Biochemist: The target is asparagine synthetase B from Bacteroidota, possibly just one domain of it: MKNLIAVFTLLFATVSWVQAQDNKAPASPKITAESPDKNIKVVYGQPSKKGRVIFGAEGSNSLEKYGKVWRTGANEATEVTFKNDVMFGGKMVKAGTYTLFTIPGEKEWSVILNSTLGQWGAYDYEKIKGTDVATIKVPVSMTKSPIEKLMITPANSSIAIAWDNMTISVPVMKHG

The starting design is a 64-residue minibinder: DVLKALVKTGDADKIIAYFKEQFAKGDEEAFEAAQVLYNKVTDARVRRRYMKILKAYDEMRYDQ

Structure prediction before any mutation:
Amino acid sequence: MKNLIAVFTLLFATVSWVQAQDNKAPASPKITAESPDKNIKVVYGQPSKKGRVIFGAEGSNSLEKYGKVWRTGANEATEVTFKNDVMFGGKMVKAGTYTLFTIPGEKEWSVILNSTLGQWGAYDYEKIKGTDVATIKVPVSMTKSPIEKLMITPANSSIAIAWDNMTISVPVMKHG
Amino acid sequence: DVLKALVKTGDADKIIAYFKEQFAKGDEEAFEAAQVLYNKVTDARVRRRYMKILKAYDEMRYDQ
Repeated sequence: MKNLIAVFTLLFATVSWVQAQDNKAPASPKITAESPDKNIKVVYGQPSKKGRVIFGAEGSNSLEKYGKVWRTGANEATEVTFKNDVMFGGKMVKAGTYTLFTIPGEKEWSVILNSTLGQWGAYDYEKIKGTDVATIKVPVSMTKSPIEKLMITPANSSIAIAWDNMTISVPVMKHG
Repeated sequence: DVLKALVKTGDADKIIAYFKEQFAKGDEEAFEAAQVLYNKVTDARVRRRYMKILKAYDEMRYDQ
């Protein structure tokens, strides 16, 4: 009985150790979302909250920090494509594909369109900020309950971004 | 201070080894420092090496 318990404990411990060594979490799935009129397409990595605090002040244990530029997703930075020219939060933006960065804030987010594509994370943002084509600010709305998976939802006249307890909506109007 | 001395050497192998050690401990200040250093490096081969370790730690942070 003792030997069987010890062997079972050792097997459980070794299985746990092997699983920890092989425990590379699967990459967040890559999501493509389109507005109903297909004028707006967004491609992003969709991370899950997994019991973490997502947004918080510098020095907290949050995954992302207020005031720091964020890829608006996981892995590759979010890219948005406009089929037609748009007014993006009141700024004229030509049809095309842009990297969509954000700067989370407690009451307000900055939303940035940048013409440099193919970014992993936002680690090169200081190098490429010269290719920003629009920066706008939008207010935060708090959700009733936490949103487990990042959701970026293009509609015909907006893009909504929601994760954890925060949601923002960027007005996007066809121009021409 | 250890990081300052290592940076002065210009030895990318030692600097990268230092960051890997700190990332294994979950040192978020080292993660921030690595990003700052990454943005100052101009050699493309060195930048790719730094990006590799940043990417690996970032994936661990996000998809634990």

How does it sit?

Structural biologist: All structures and binding changes here are computed predictions, not observations. The binder lays its third and fourth helices against a site made mostly of loops. Its F31, Q35, Y38, M51 and D58 surround target Y123, while its K55 and E59 rest on target W120. Salt bridges join binder E32, R47 and D58 to target K68, D124 and R71, respectively. Near the binder's C-terminus, Y62 nestles among target P47, L63, E64, A74 and W163.

Biochemist: What does K25L/Q35I/A44P do? Of these binder residues, only Q35 has a steady contact, against target Y123.

Structural biologist: Predicted binding is essentially unchanged, so the starting design remains the current lead. I35 still meets target Y123, and L25 and P44 make no lasting contact. Similar totals could conceal offsetting effects.

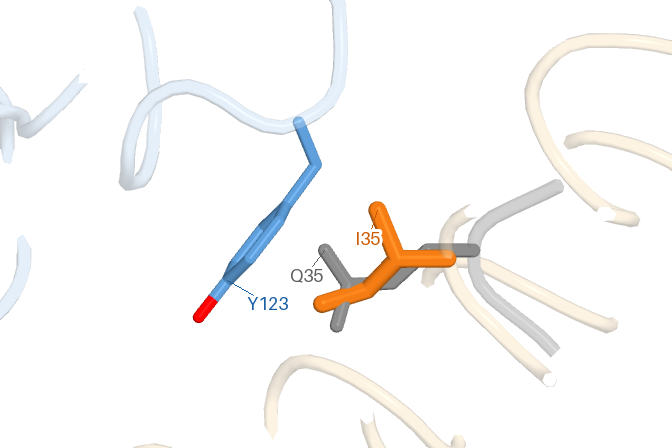
Q35I beside target Y123, with the old side chain gray, the new one orange and target residues blue. In every panel, a dashed line is a polar contact in that particular model; the text follows the consensus of the predictions, so the two can differ.

Biochemist: And Y38R/R47H? Binder Y38 lies against target Y123 and D124 and hydrogen-bonds to the latter. Binder R47 also pairs with D124, near the like-charged target K127.

Structural biologist: This mutant ranks far lower, with no reliable placement on the target. Both partners of target D124 change at once, which may undo that anchor, but their effects can't be separated.

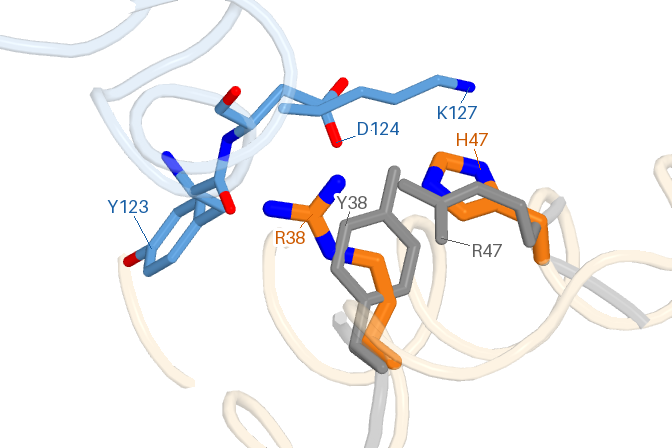
Y38R/R47H laid onto the earlier pose, with target Y123, D124 and K127.

Biochemist: Suppose those two partners of target D124 become hydrophobic, as Y38M/R47V?

Structural biologist: Predicted binding is reduced. Neither new residue holds a contact, and the binder shifts, its M51 leaving target Y123 as its L54 arrives there. Methionine and valine cannot donate side-chain hydrogen bonds to a carboxylate, which probably matters.

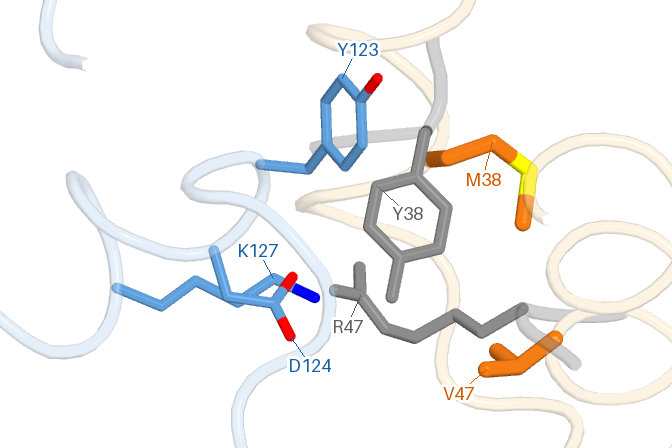
Y38M/R47V with target Y123, D124 and K127.

Biochemist: What about Y38I alone, replacing the ring that meets target Y123 and D124?

Structural biologist: It ranks far below the current lead. I38 only grazes target K127. Even with binder R47 retained, the tyrosine appears important, presumably because a short, branched side chain supplies neither its reach nor its hydroxyl.

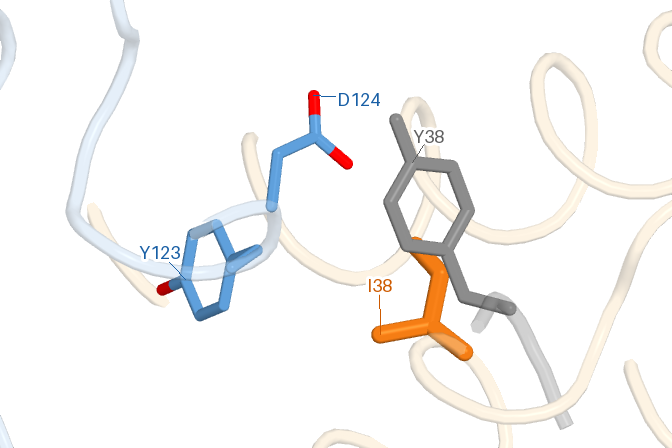
Y38I with target Y123 and D124.

Biochemist: How does R49Q/K55R/E59P fare? Binder K55 and E59 lean on target W120, while R49 has no steady partner.

Structural biologist: Predicted binding is greatly reduced, and the pose is uncertain. Proline lacks a backbone amide hydrogen and could distort the fourth helix, though any of the three substitutions might contribute.

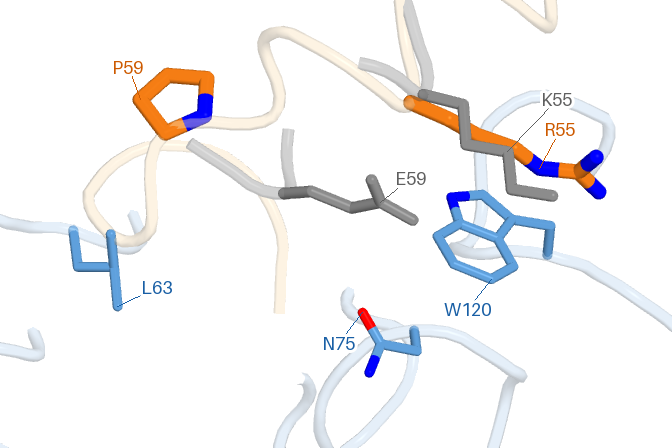
K55R and E59P laid onto the earlier pose, with target L63, N75 and W120.

Biochemist: What happens with Y62W? Besides filling its pocket, binder Y62 hydrogen-bonds to target E64 and W70.

Structural biologist: The rank hardly moves, and the current lead stays. W62 touches the same pocket residues but loses those hydrogen bonds, and its backbone bonds to target S28 instead of R52. The larger ring seems to fit, perhaps compensating through packing.

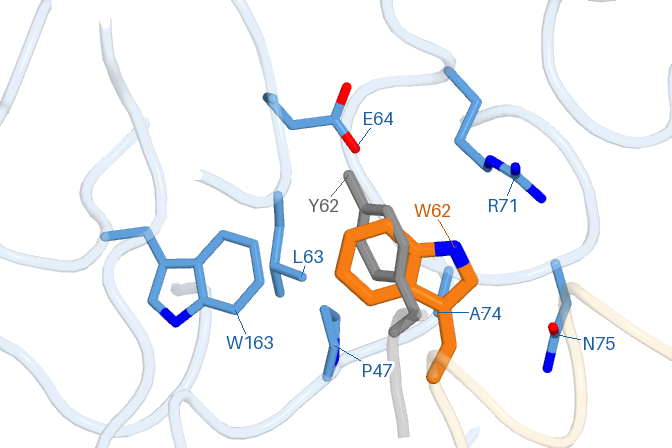
Y62W among target P47, L63, E64, R71, A74, N75 and W163.

Biochemist: And D58A? That binder aspartate forms a salt bridge with target R71 and both touches and hydrogen-bonds to target Y123.

Structural biologist: The mutant ranks lower. A58 scarcely reaches either residue. The carboxylate probably matters because it ties two target loop segments to the same point on the binder.

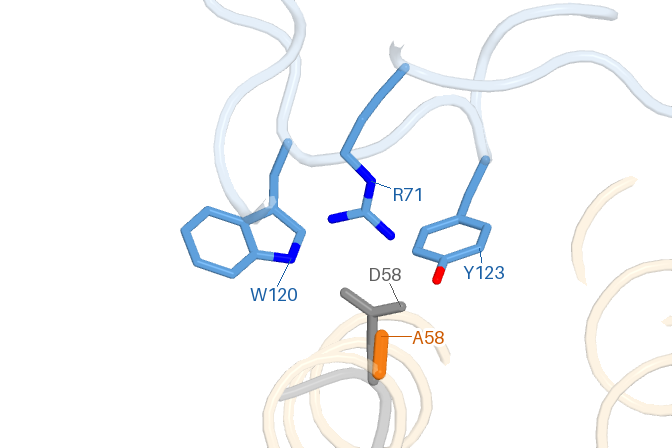
D58A with target R71, W120 and Y123.

Biochemist: Take Q35N/K55L, where binder Q35 rests on target Y123 and K55 on target W120.

Structural biologist: Here predicted binding is sharply reduced, without a dependable pose. Both replacements are shorter and may fit those rings poorly. Lysine can lay its long chain across tryptophan and offer a cation to the ring, which leucine cannot.

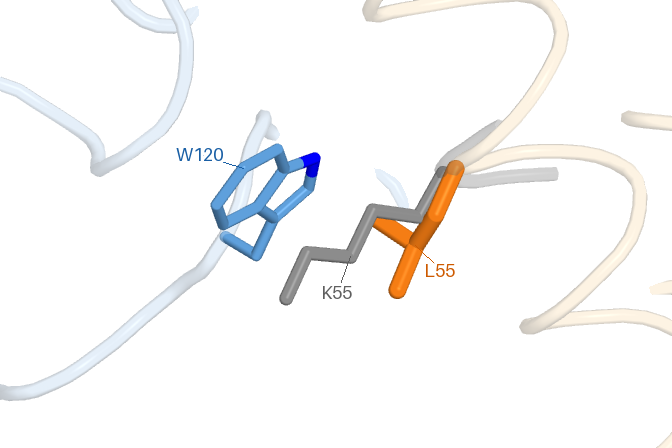
K55L beside target W120.

Biochemist: What of Y38N/D63L? Binder Y38 engages target Y123 and D124, and binder D63 touches target A27 and hydrogen-bonds to S28.

Structural biologist: It ranks much lower, and the pose shifts. N38 has no stable contact. The binder's new L63 meets target K24, A25 and A27 and makes a backbone bond to K50, but the aspartate's bonds to S28 are gone. Given Y38I, losing the tyrosine could explain much of this.

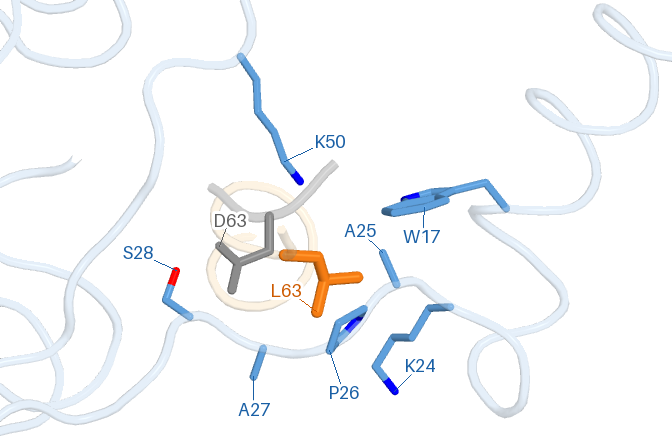
D63L with target W17, K24, A25, P26, A27, S28 and K50.

Biochemist: And N39E/K55L? Binder N39 just brushes target Y123 and E126, while K55 lies on target W120.

Structural biologist: Again predicted binding is greatly reduced, with no trustworthy pose. E39 might be repelled by target D124 and E126. K55L is shared with another mutant that ranks far lower, making it suspect, but it never appears alone.

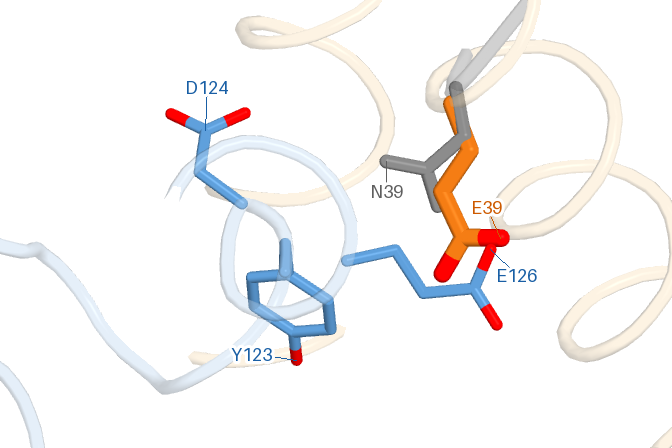
N39E laid onto the earlier pose, with target Y123, D124 and E126.

Biochemist: How about Q35N/Y38H? Both binder residues touch target Y123, and Y38 also bonds to target D124.

Structural biologist: This ranks lower than the current lead. The pose shifts, yet both new residues meet Y123 and H38 keeps a hydrogen bond to D124. Histidine seems to do part of tyrosine's job. The drop is milder than with Q35N/K55L, which adds to the suspicion about K55L.

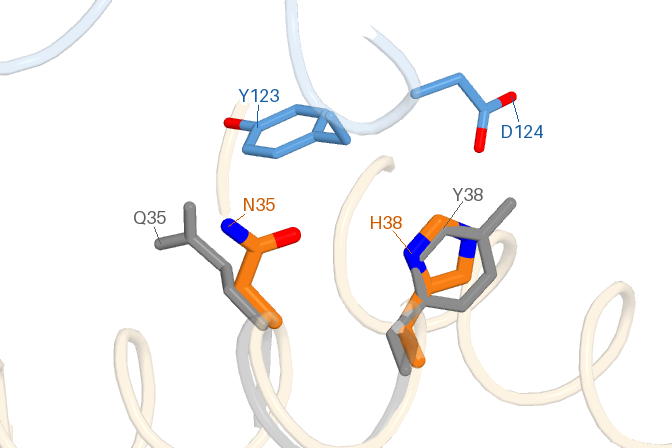
Q35N/Y38H with target Y123 and D124, the old binder laid onto the new pose.

Biochemist: What does F19L/F23L do? Both phenylalanines are in the binder's second helix, without steady target contacts.

Structural biologist: Predicted binding is improved, and this becomes the current lead. The leucines don't engage the target either, although binder D58 now packs against target W120. The contacts don't really explain the gain; the binder's helices may settle together differently.

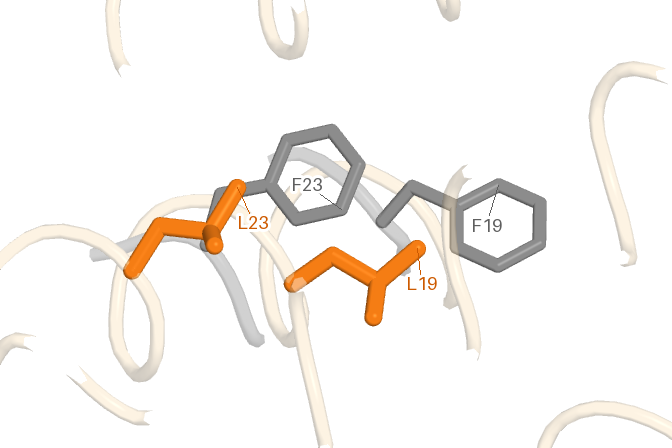
F19L/F23L, with no target residue close enough to be drawn.

Biochemist: On that background, what about L54I? Binder L54, in the fourth helix, only skims target Y123.

Structural biologist: It ranks higher and is carried forward as the current lead. I54 sits properly against Y123, and binder E32 pairs with target K68, as it does in the starting design. Isoleucine branches nearer the backbone, which probably puts its bulk where the ring can use it.

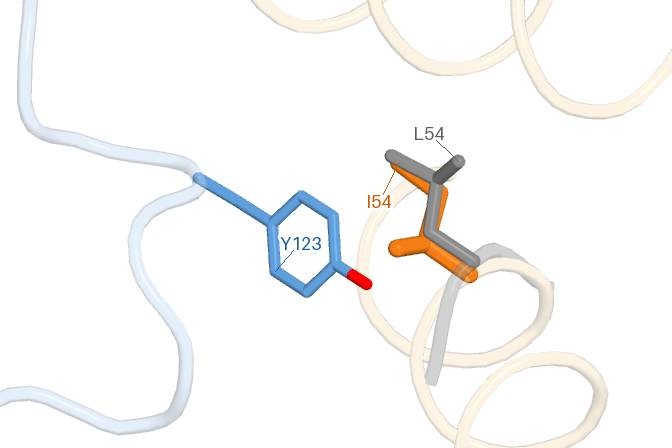
L54I beside target Y123.

Biochemist: And K25L/N39Q? Binder K25 has no steady partner, and N39 is at the fringe of target Y123 and E126.

Structural biologist: Predicted binding is about unchanged, so neither substitution is kept. L25 makes no persistent contact. Q39, one methylene longer than asparagine, reaches the backbone of target Y123 with a hydrogen bond, but this brings no evident gain in this pairing.

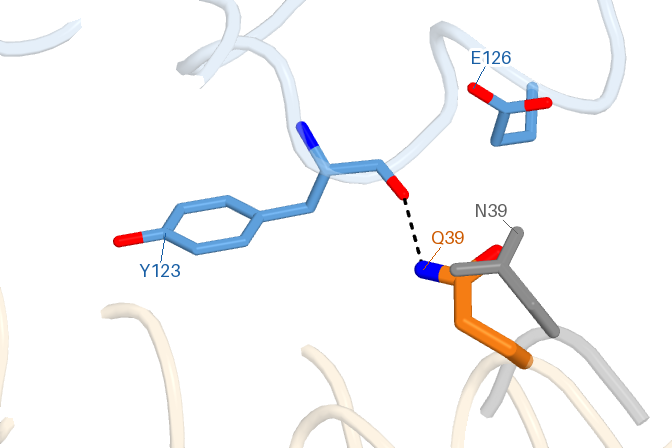
N39Q with target Y123 and E126.

Biochemist: What about Q35I by itself, replacing the glutamine against target Y123?

Structural biologist: The mutant ranks far lower. I35 still touches Y123, but the pose shifts and binder Y38 comes off that ring. Binder D58 trades packing on target W120 for a hydrogen bond, and binder R61 approaches the like-charged target R71. The lost Y38 packing may be the cost. Since K25L/Q35I/A44P is neutral on the starting design, context seems to matter.

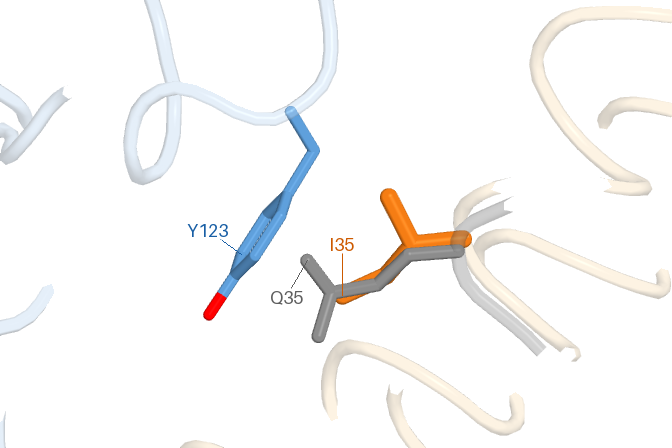
Q35I beside target Y123.

Biochemist: And Q35I/N39Q/V41E? Binder Q35 rests on target Y123, N39 brushes Y123 and E126, and V41 sits in a loop without steady target contact.

Structural biologist: Predicted binding is improved, making this the current lead. I35 lies against target Y123, Q39 bonds to its backbone, and binder Y38 stays on the ring. Binder M51 moves from Y123 to target W120, while binder F31 and E32 lose their contacts. E41 has no steady partner. Perhaps Q39 holds the third helix where isoleucine fits, but E41 could act indirectly, so the credit belongs to the combination.

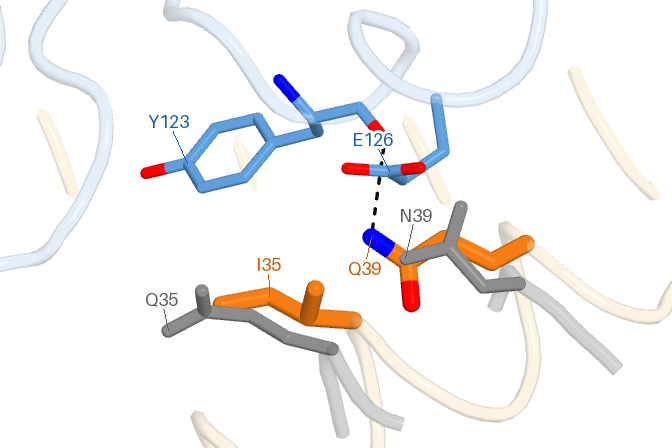
Q35I and N39Q with target Y123 and E126.

Biochemist: Which design is best overall?

Structural biologist: That one, carrying F19L/F23L/Q35I/N39Q/V41E/L54I. It ranks far higher than the start, and its interface is predicted with confidence.

Its sequence is: DVLKALVKTGDADKIIAYLKEQLAKGDEEAFEAAIVLYQKETDARVRRRYMKIIKAYDEMRYDQ

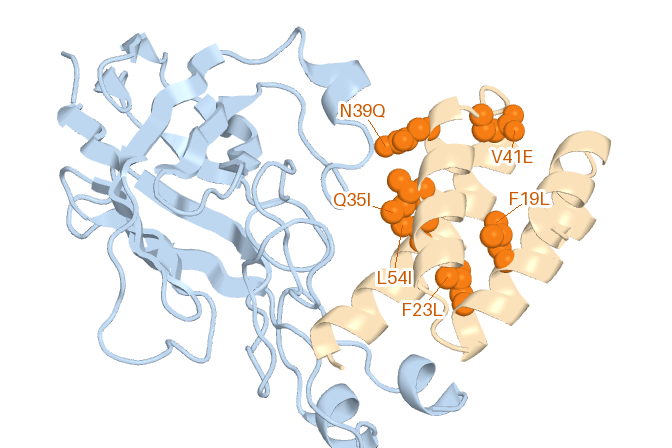
The final complex, with the target pale blue, the binder pale orange and side chains that differ from the start as orange spheres.

Biochemist: So what does this target want from a binder?

Structural biologist: The predictions favor a close fit around target Y123, with polar anchors beside it. At binder position 38 they favor tyrosine, which packs there and bonds to target D124, backed by arginine at 47. They favor aspartate at 58 for target R71 and Y123, and isoleucine at 54 against the Y123 ring. Isoleucine at 35 gives a gain only alongside Q39 and E41.

Target W120 is covered by the long side chains of binder M51, K55 and E59. Binder position 62 accepts either tyrosine or tryptophan in the pocket by target P47, L63 and A74, and binder D63 bonds to target S28. Away from the interface, the leucine pair at 19 and 23 is favored.

The predictions argue against replacing binder Y38, stripping the carboxylate from D58, or introducing Q35I alone. Leucine at 55, proline at 59 and glutamate at 39 also look risky, though each appears only alongside other substitutions.